# Mutating a nanobody against a Panagrolaimus fibulin domain protein

The target was the fibulin C-terminal Ig-like domain-containing protein from Panagrolaimus.

Target sequence: MKQCYPMDHFCLGNFTKEIIYQFAAIPTIKKVIKPLDVSKIKVHMSIPFSVEYILDRRNQNHFVVEQKENLGIIKLKAPIIGPAVEIIRLHINTKSRTQTLLAHNVAFIEVHVSRFAF

Starting nanobody, numbered sequentially along the chain: QVQLVESGGGLVQAGGSLRLACIASGRISSTYAMAWFRQAPGKEREFVAAIRWSDGSTYYGESVKGRFTISRDNAKNTVYLQMNRLKPEDTAVYFCAALLGLSPGNILIEIGGFWGQGTQVTVSS

Structure prediction before any mutation:
Amino acid sequence: MKQCYPMDHFCLGNFTKEIIYQFAAIPTIKKVIKPLDVSKIKVHMSIPFSVEYILDRRNQNHFVVEQKENLGIIKLKAPIIGPAVEIIRLHINTKSRTQTLLAHNVAFIEVHVSRFAF
Amino acid sequence: QVQLVESGGGLVQAGGSLRLACIASGRISSTYAMAWFRQAPGKEREFVAAIRWSDGSTYYGESVKGRFTISRDNAKNTVYLQMNRLKPEDTAVYFCAALLGLSPGNILIEIGGFWGQGTQVTVSS
């Protein structure tokens, strides 16, 4: 277990935990009229907090993250023609009421796109 | 594949006590936290308490801290919630969950996971 002084932001940033692959499968969707839900993430803490969900830049061509308070919803906003595998990297920044960064996590979501349309 | 079954809910007068149990059918990975949530009608689900499966560390929502105690029995694959000094505002359906919540700083991250069906707790005045 690493130990950091409480105010050492560089040290605390090295506590970034990769959070688990979530596995998702979607069909080829040739036309995306309304963004479609792919994954949902919600953060819980016992003390007051805020959360920021940041979709990695490389994922922003086909995906968007919408946020409703502590709930993050990753949606497909543009077609992906299967067969394909997309690795979504979602940064999750949990902050105190005074906006001090408490944790930085990265969720990896592996999305498998079938060549068959539904 | 883990199924969670809650029990112990019921009707109790304000100031009373109840003990909820959540029995898991299947193995709970040490990477999980077992948690209790509650939902009153027309309200969002609210975090109540959690226990990290690997080391037994406990975390409590502010509204229940000091009144509720979460505990576990590893041999029985069971998590308990002891609820003391109950208030009418504790009335809710209580859900057990197994969540991936091992981030430093007492952070539970709900992405995937397993949920029970819930047990009703009603606290009368």
């Amino acid at each position: 277990m690493k130990q950091c002084y409480p105010m050492d932001h560089f040290c605390l940033g090295n506590f970034t935990k990769e959070i688990i692959y979530q596995f998702a499968a979607i069909p080829t969707i040739k036309k995306v009229i309304k963004p479609l839900d792919v994954s949902k993430i919600k953060v819980h803490m016992s003390i007051p907090f805020s959360v920021e969900y940041i979709l990695d830049r490389r994922n922003q061509n086909h995906f968007v993250v919408e946020q409703k308070e502590n709930l993050g919803i990753i949606k497909l906003k543009a077609p992906i023609i299967g067969p394909a595998v997309e690795i979504i990297r979602l940064h999750i920044n949990t902050k105190s009421r005074t906006q001090t960064l408490l944790a930085h996590n990265v969720a990896f979501i592996e999305v498998h796109v079938s060549r068959f349309a539904f | 594949q883990v199924q969670l079954v809650e029990s112990g809910g019921g009707l109790v007068q304000a100031g009373g006590s109840l003990r909820l149990a959540c029995i898991a059918s299947g193995r709970i990975s040490s990477t999980y936290a077992m948690a209790w949530f509650r939902q009153a009608p027309g309200k969002e689900r609210e975090f109540v308490a959690a226990i990290r499966w690997s080391d037994g560390s406990t975390y409590y929502g502010e509204s229940v801290k000091g009144r509720f105690t979460i505990s576990r029995d590893n041999a029985k694959n069971t998590v308990y919630l002891q609820m003391n000094r109950l208030k009418p505002e504790d009335t809710a359906v209580y859900f057990c969950a197994a969540l991936l919540g091992l981030s430093p700083g007492n952070i539970l991250i709900e992405i995937g996971g397993f949920w029970g069906q819930g047990t009703q707790v009603t606290v009368s005045s």

All structures and binding effects described here were predicted by computer, and none was measured in an experiment.

Step 1. When Y to W at position 59 in CDR2 and I to L at position 111 in CDR3 were introduced, the predicted verdict was improved binding. W59 brushed target S46, where the tyrosine had made no steady contact. L111 still packed against target Q22 and I41 but lost target I109, while binder L108 and I109 gained packing on target H44 and I41, respectively. That extra packing may have helped, though neither mutation could be credited alone. Both were carried forward.

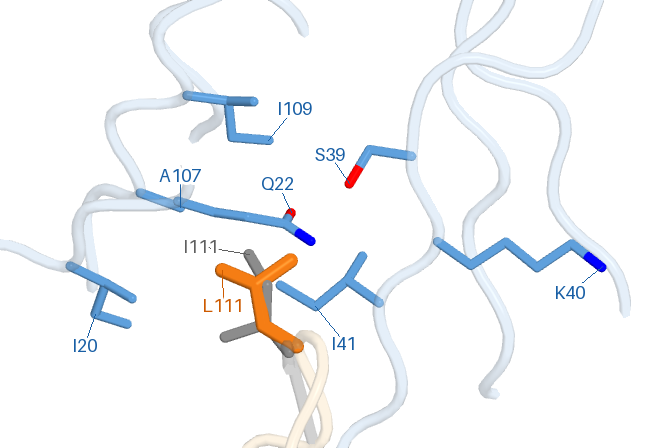
I to L at position 111 near target Q22, I41 and I109, with the old side chain gray, the new one orange and target residues blue. In every panel, a dashed line is a polar contact in that particular model; some don't hold up in repeat predictions, and the text doesn't count them.

Step 2. Applied to the best design so far, L to S at position 102 and L to I at position 108, both in CDR3, strongly disfavored predicted binding. Binder L102 had rested against target E18, I20 and N105, while L108 had packed against target H44 and shared a backbone hydrogen bond with it. The variant could not be placed reliably, so lost packing from the small, polar serine was only a possible cause.

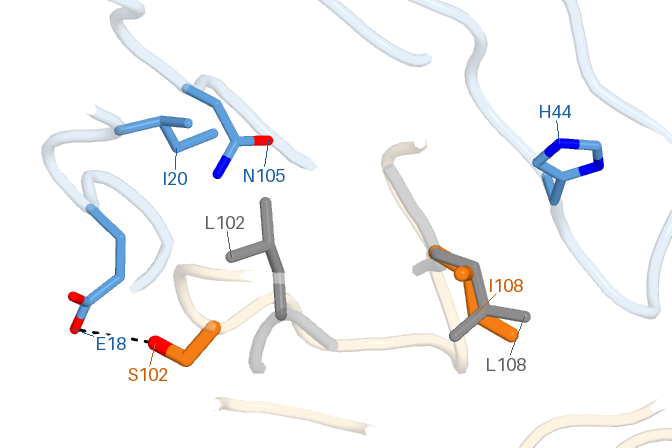
L to S at position 102 and L to I at position 108, with target E18, I20, H44 and N105.

Step 3. Next came E to F at position 110 and G to K at position 112, also in CDR3. Computed affinity fell sharply. E110 had paired backbones with target K42, packed against it and hydrogen-bonded to target H44, while G112 had grazed target Q22. No dependable pose emerged, but phenylalanine could not supply glutamate's side-chain hydrogen bond, and lysine may have crowded the loop.

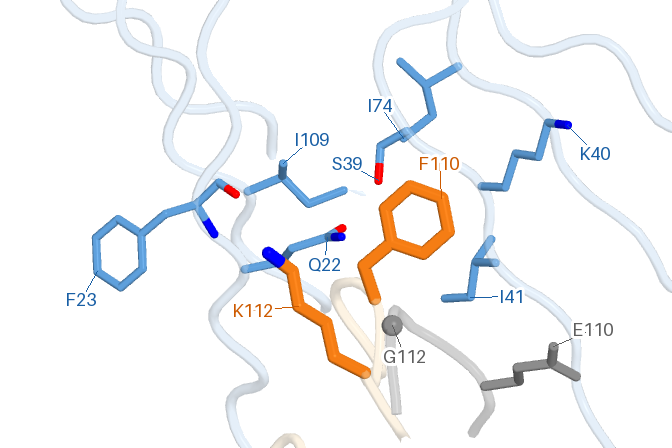
E to F at position 110 and G to K at position 112, laid onto the earlier pose near target Q22, K40 and I41.

Step 4. With I to V at position 107 and G to R at position 112, modelled binding suffered badly. I107 in CDR3 had nestled against target M45 and T94, which the shorter valine might reach less well. Arginine put bulk and charge where there had been no side chain. Without a trustworthy pose, both explanations remained guesses.

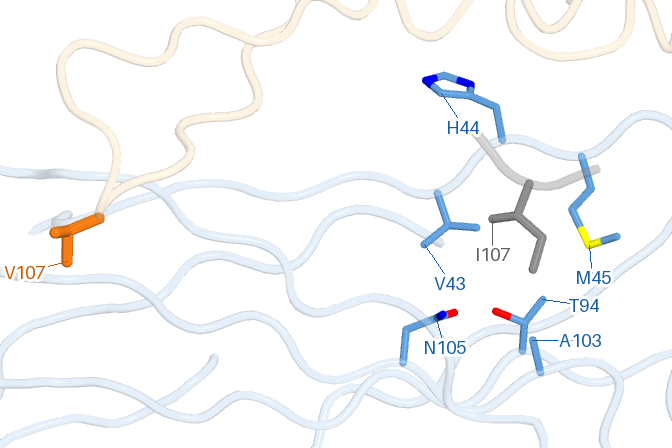
I to V at position 107, laid onto the earlier pose near target M45 and T94.

Step 5. For the variant with L to I at position 108 and L to Y at position 111, predicted binding deteriorated greatly. I108 kept both contacts with target H44. Y111 packed against target K40, I41, K42 and L71 and made a backbone hydrogen bond to target Q22. The pose moved, with binder W59 settling on target S46 and binder L102 losing its packing on target E18. The large ring may have gained its contacts at the expense of the overall fit.

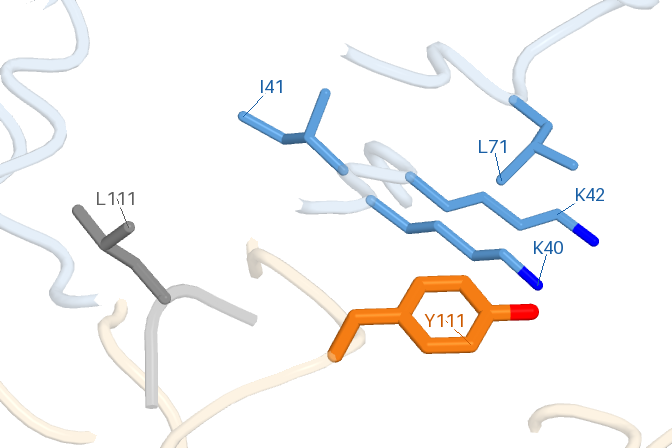
L to Y at position 111 near target K40, I41, K42 and L71, with the old binder laid onto the new pose.

Step 6. When L to K at position 100 and G to A at position 112 were introduced, the computed verdict was severe impairment. L100 in CDR3 had lain against target I20, a nonpolar partner that probably suited leucine better than charged lysine. Alanine may also have restricted a bend that glycine allowed. The pose was too uncertain to tell.

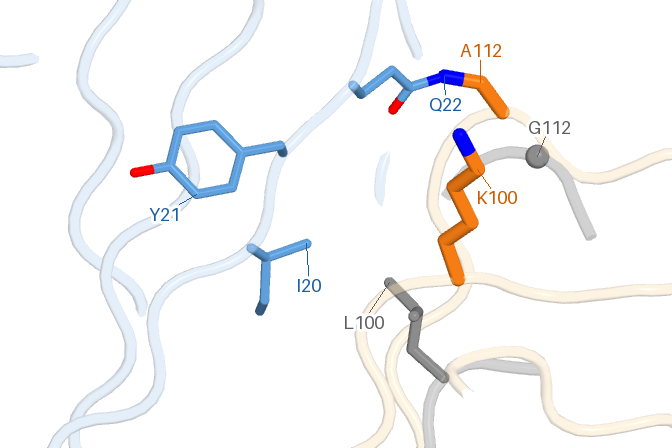
L to K at position 100 and G to A at position 112, with target I20, Y21 and Q22.

Step 7. Applied together, G to W at position 101 and L to Q at position 108 heavily disfavored modelled binding. G101 in CDR3 had made no lasting target contact, but tryptophan could have distorted the loop. Glutamine put a polar group where leucine had leaned on target H44. Again, there was no reliable pose to check these ideas against.

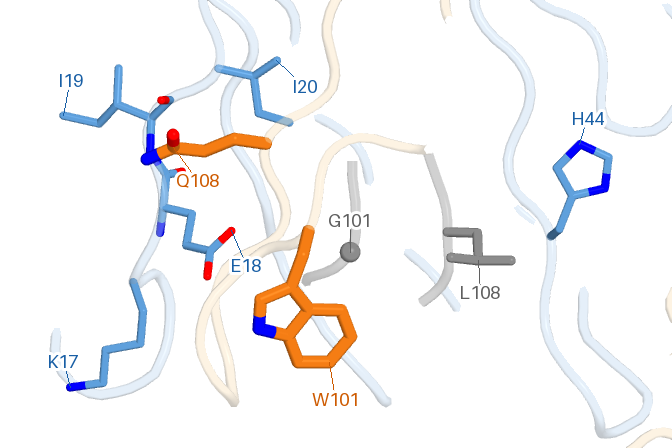
G to W at position 101 and L to Q at position 108, laid onto the earlier pose near target E18, I20 and H44.

Step 8. This step paired E to D at position 110 with L to G at position 111. Relative to the best design so far, predicted affinity was much lower. D110 preserved the hydrogen bonds to target K42 and H44. G111 made a backbone hydrogen bond to target Q22 but gave up leucine's packing on target Q22 and I41, and binder I109 also came off I41. Lost hydrophobic contact seemed a likely cause, though the shorter acid could have contributed.

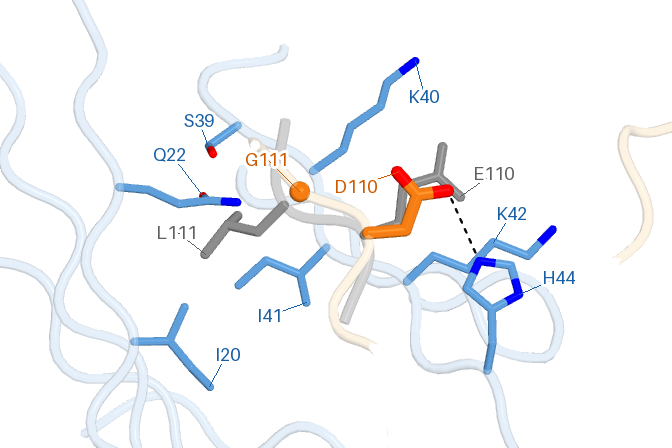
E to D at position 110 and L to G at position 111, with target Q22, I41, K42 and H44.

Step 9. As for P to G at position 104 and L to F at position 108, computed binding suffered greatly. F108 kept the backbone bond and packing with target H44. G104 in CDR3 lost proline's light touch on target A103, while binder S103 gained a backbone hydrogen bond to target E18. These contacts did not explain the drop, although glycine may have loosened a loop that proline had stiffened.

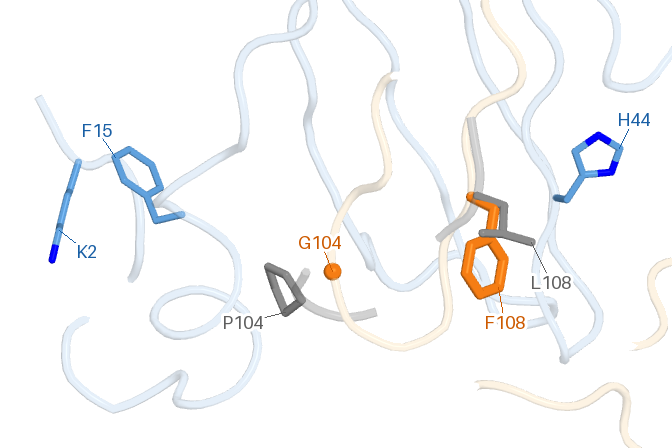
P to G at position 104 and L to F at position 108, with target K2, F15 and H44.

Step 10. For the variant with L to V at position 102 and L to I at position 111, binding was predicted to improve. The restored I111 packed against target Y21, I41 and I109, a hydrophobic group that plausibly suited its branched shape. V102 only skimmed target I19 and N105, where leucine had packed against target E18, I20 and N105. Binder I109 also lost packing on target I20 and I41, so the contacts explained the gain only in part. Both mutations joined W59 in the best design so far.

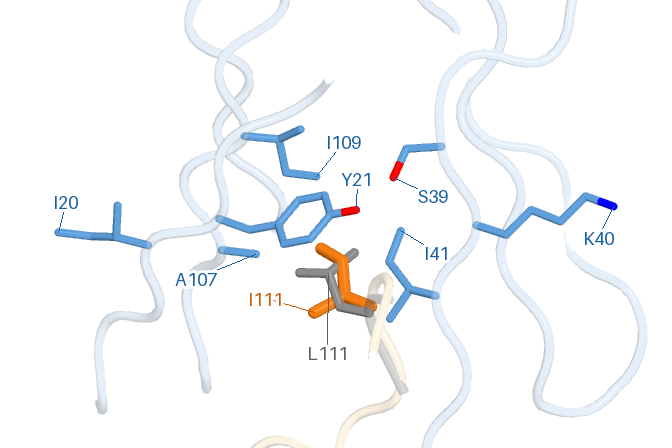
L to I at position 111, with target Y21, I41 and I109.

Step 11. When L to F at position 99 and S to V at position 103 were introduced into CDR3, the predicted verdict was far weaker binding. F99 lost leucine's faint contact with target H44, and V103 grazed target E18 instead of K17. Binder I109 gained packing on target I20, but framework F47 lost its hold on target S46. That loss may have mattered, though these small changes hardly accounted for so large a decline.

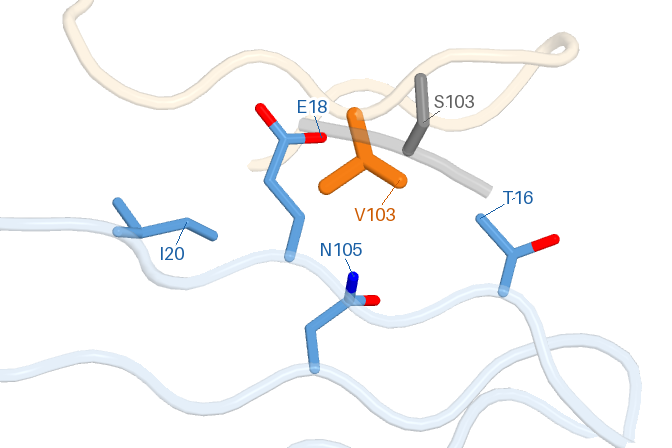
S to V at position 103 near target T16, E18 and N105, with the old binder laid onto the new pose.

Step 12. Applied to the best design so far, S to L at position 103 and E to L at position 110 strongly disfavored computed binding. L103 found no steady partner, and the loop slid along the target. The backbone bond from position 110 moved from target K42 to H44, and that from L108 moved from target H44 to S46. Binder I107 left target M45 and T94 for I47. This suggested that an acid beside the target's positive K42 and polar H44 had helped keep the strands aligned.

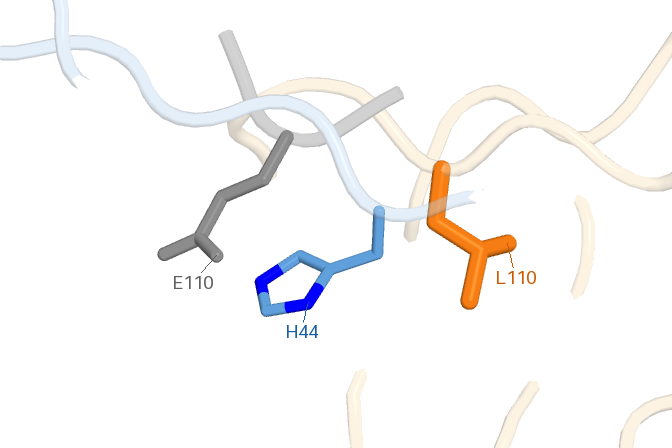
E to L at position 110 near target H44, with the old binder laid onto the new pose.

Step 13. Next came V to N at position 102 and I to G at position 111. Modelled affinity dropped steeply. The new residues made backbone hydrogen bonds to target E18 and Q22, respectively, but isoleucine's packing on target Y21, I41 and I109 vanished. The pose shifted, and binder W59 replaced F47 against target S46. As in step 8, a hydrogen bond seemed a poor exchange for hydrophobic packing at position 111.

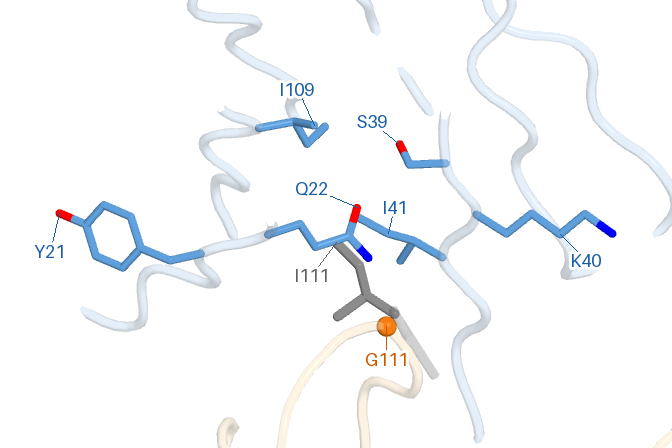
I to G at position 111, with target Y21, Q22, I41 and I109.

Step 14. With S to Y at position 103 and I to R at position 107, predicted binding was essentially unaffected. Y103 lay against target F15 and made a backbone hydrogen bond to target N105. R107 kept the packing on target M45 and T94, presumably through its long carbon stem, and also hydrogen-bonded to N105. The cost of drawing polar groups out of water may have offset these gains. Neither mutation was kept.

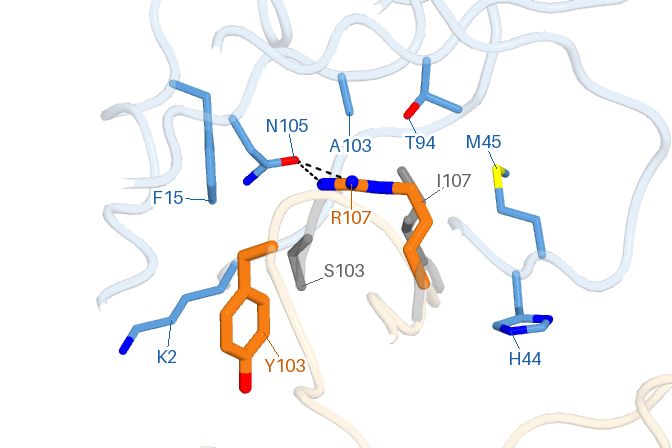
S to Y at position 103 and I to R at position 107, with target F15, M45, T94 and N105.

Step 15. For the variant with P to S at position 104 and I to V at position 111, expected binding deteriorated sharply. S104 traded light contacts with target L102 and A103 for a backbone hydrogen bond to target E18. V111 packed against target Q22 and I41 but no longer against target Y21 or I109. A looser loop, a shorter hydrophobic side chain or both could have been responsible.

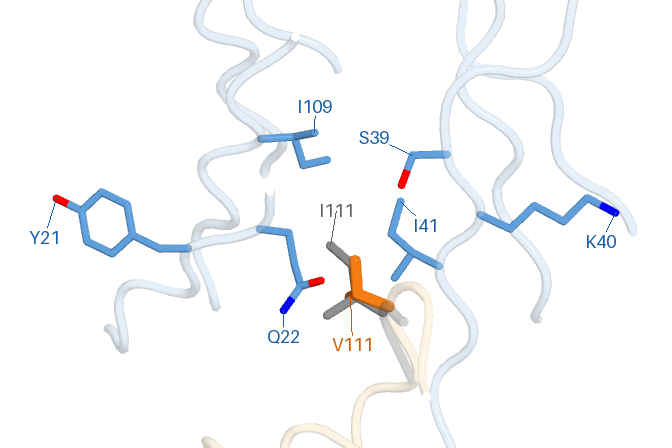
I to V at position 111, with target Y21, Q22, I41 and I109.

Step 16. When V to Y at position 102 and S to T at position 103 were introduced, the computed verdict was a large impairment. Despite its size, Y102 only brushed target K17, E18 and N105, while T103 lost serine's slight contact with target K17. Framework F47 again came off target S46, so the bulkier loop may have disturbed how the nanobody sat.

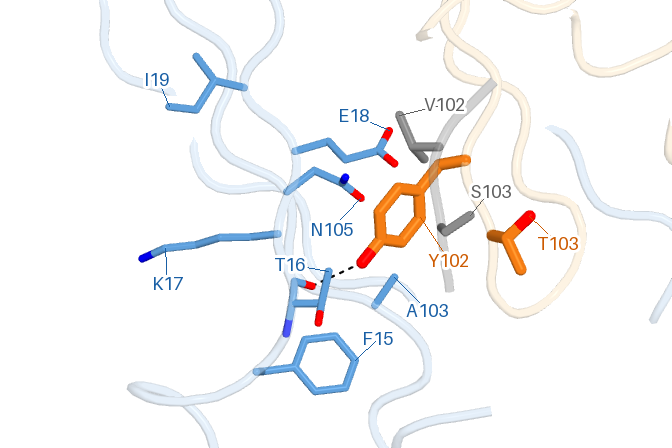
V to Y at position 102 and S to T at position 103, with target K17, E18 and N105.

The best design overall came from step 10: QVQLVESGGGLVQAGGSLRLACIASGRISSTYAMAWFRQAPGKEREFVAAIRWSDGSTWYGESVKGRFTISRDNAKNTVYLQMNRLKPEDTAVYFCAALLGVSPGNILIEIGGFWGQGTQVTVSS

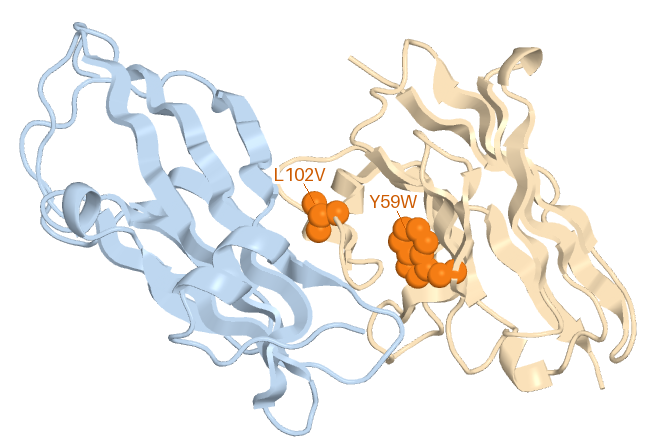
The final complex, with the target pale blue, the binder pale orange and side chains that differ from the start as orange spheres.

This design had a confidently modelled interface and was predicted to bind far better than the start. Its only net mutations were Y to W at position 59 and L to V at position 102. Neither residue made a firm target contact, so their effect may have been indirect.

Against this target, the predictions favored a CDR3 paired with the target strand, with the backbones of binder L108 and E110 bonded to target H44 and K42. Glutamate suited position 110, where it also packed against K42 and hydrogen-bonded to H44. Hydrophobic binder side chains surrounded this pairing: L100 on target I19, I107 on target M45 and T94, I109 on target I92 and N105, and I111 on target Y21, I41 and I109. Position 107 also tolerated arginine alongside Y103. In the framework, aromatic F37 and F47 rested on target H44 and S46, while binder E44 sat near the like-charged target E69, a possible repulsion that went untested.

The predictions disfavored variants that replaced binder L108, E110, P104 or G112, put a charge at position 100, or made position 111 smaller or aromatic. Because mutations always came in pairs, these were patterns and could not be pinned on single residues. Overall, the predictions favored keeping the strand alignment and its snug hydrophobic packing over adding bulk or hydrogen bonds at the edges.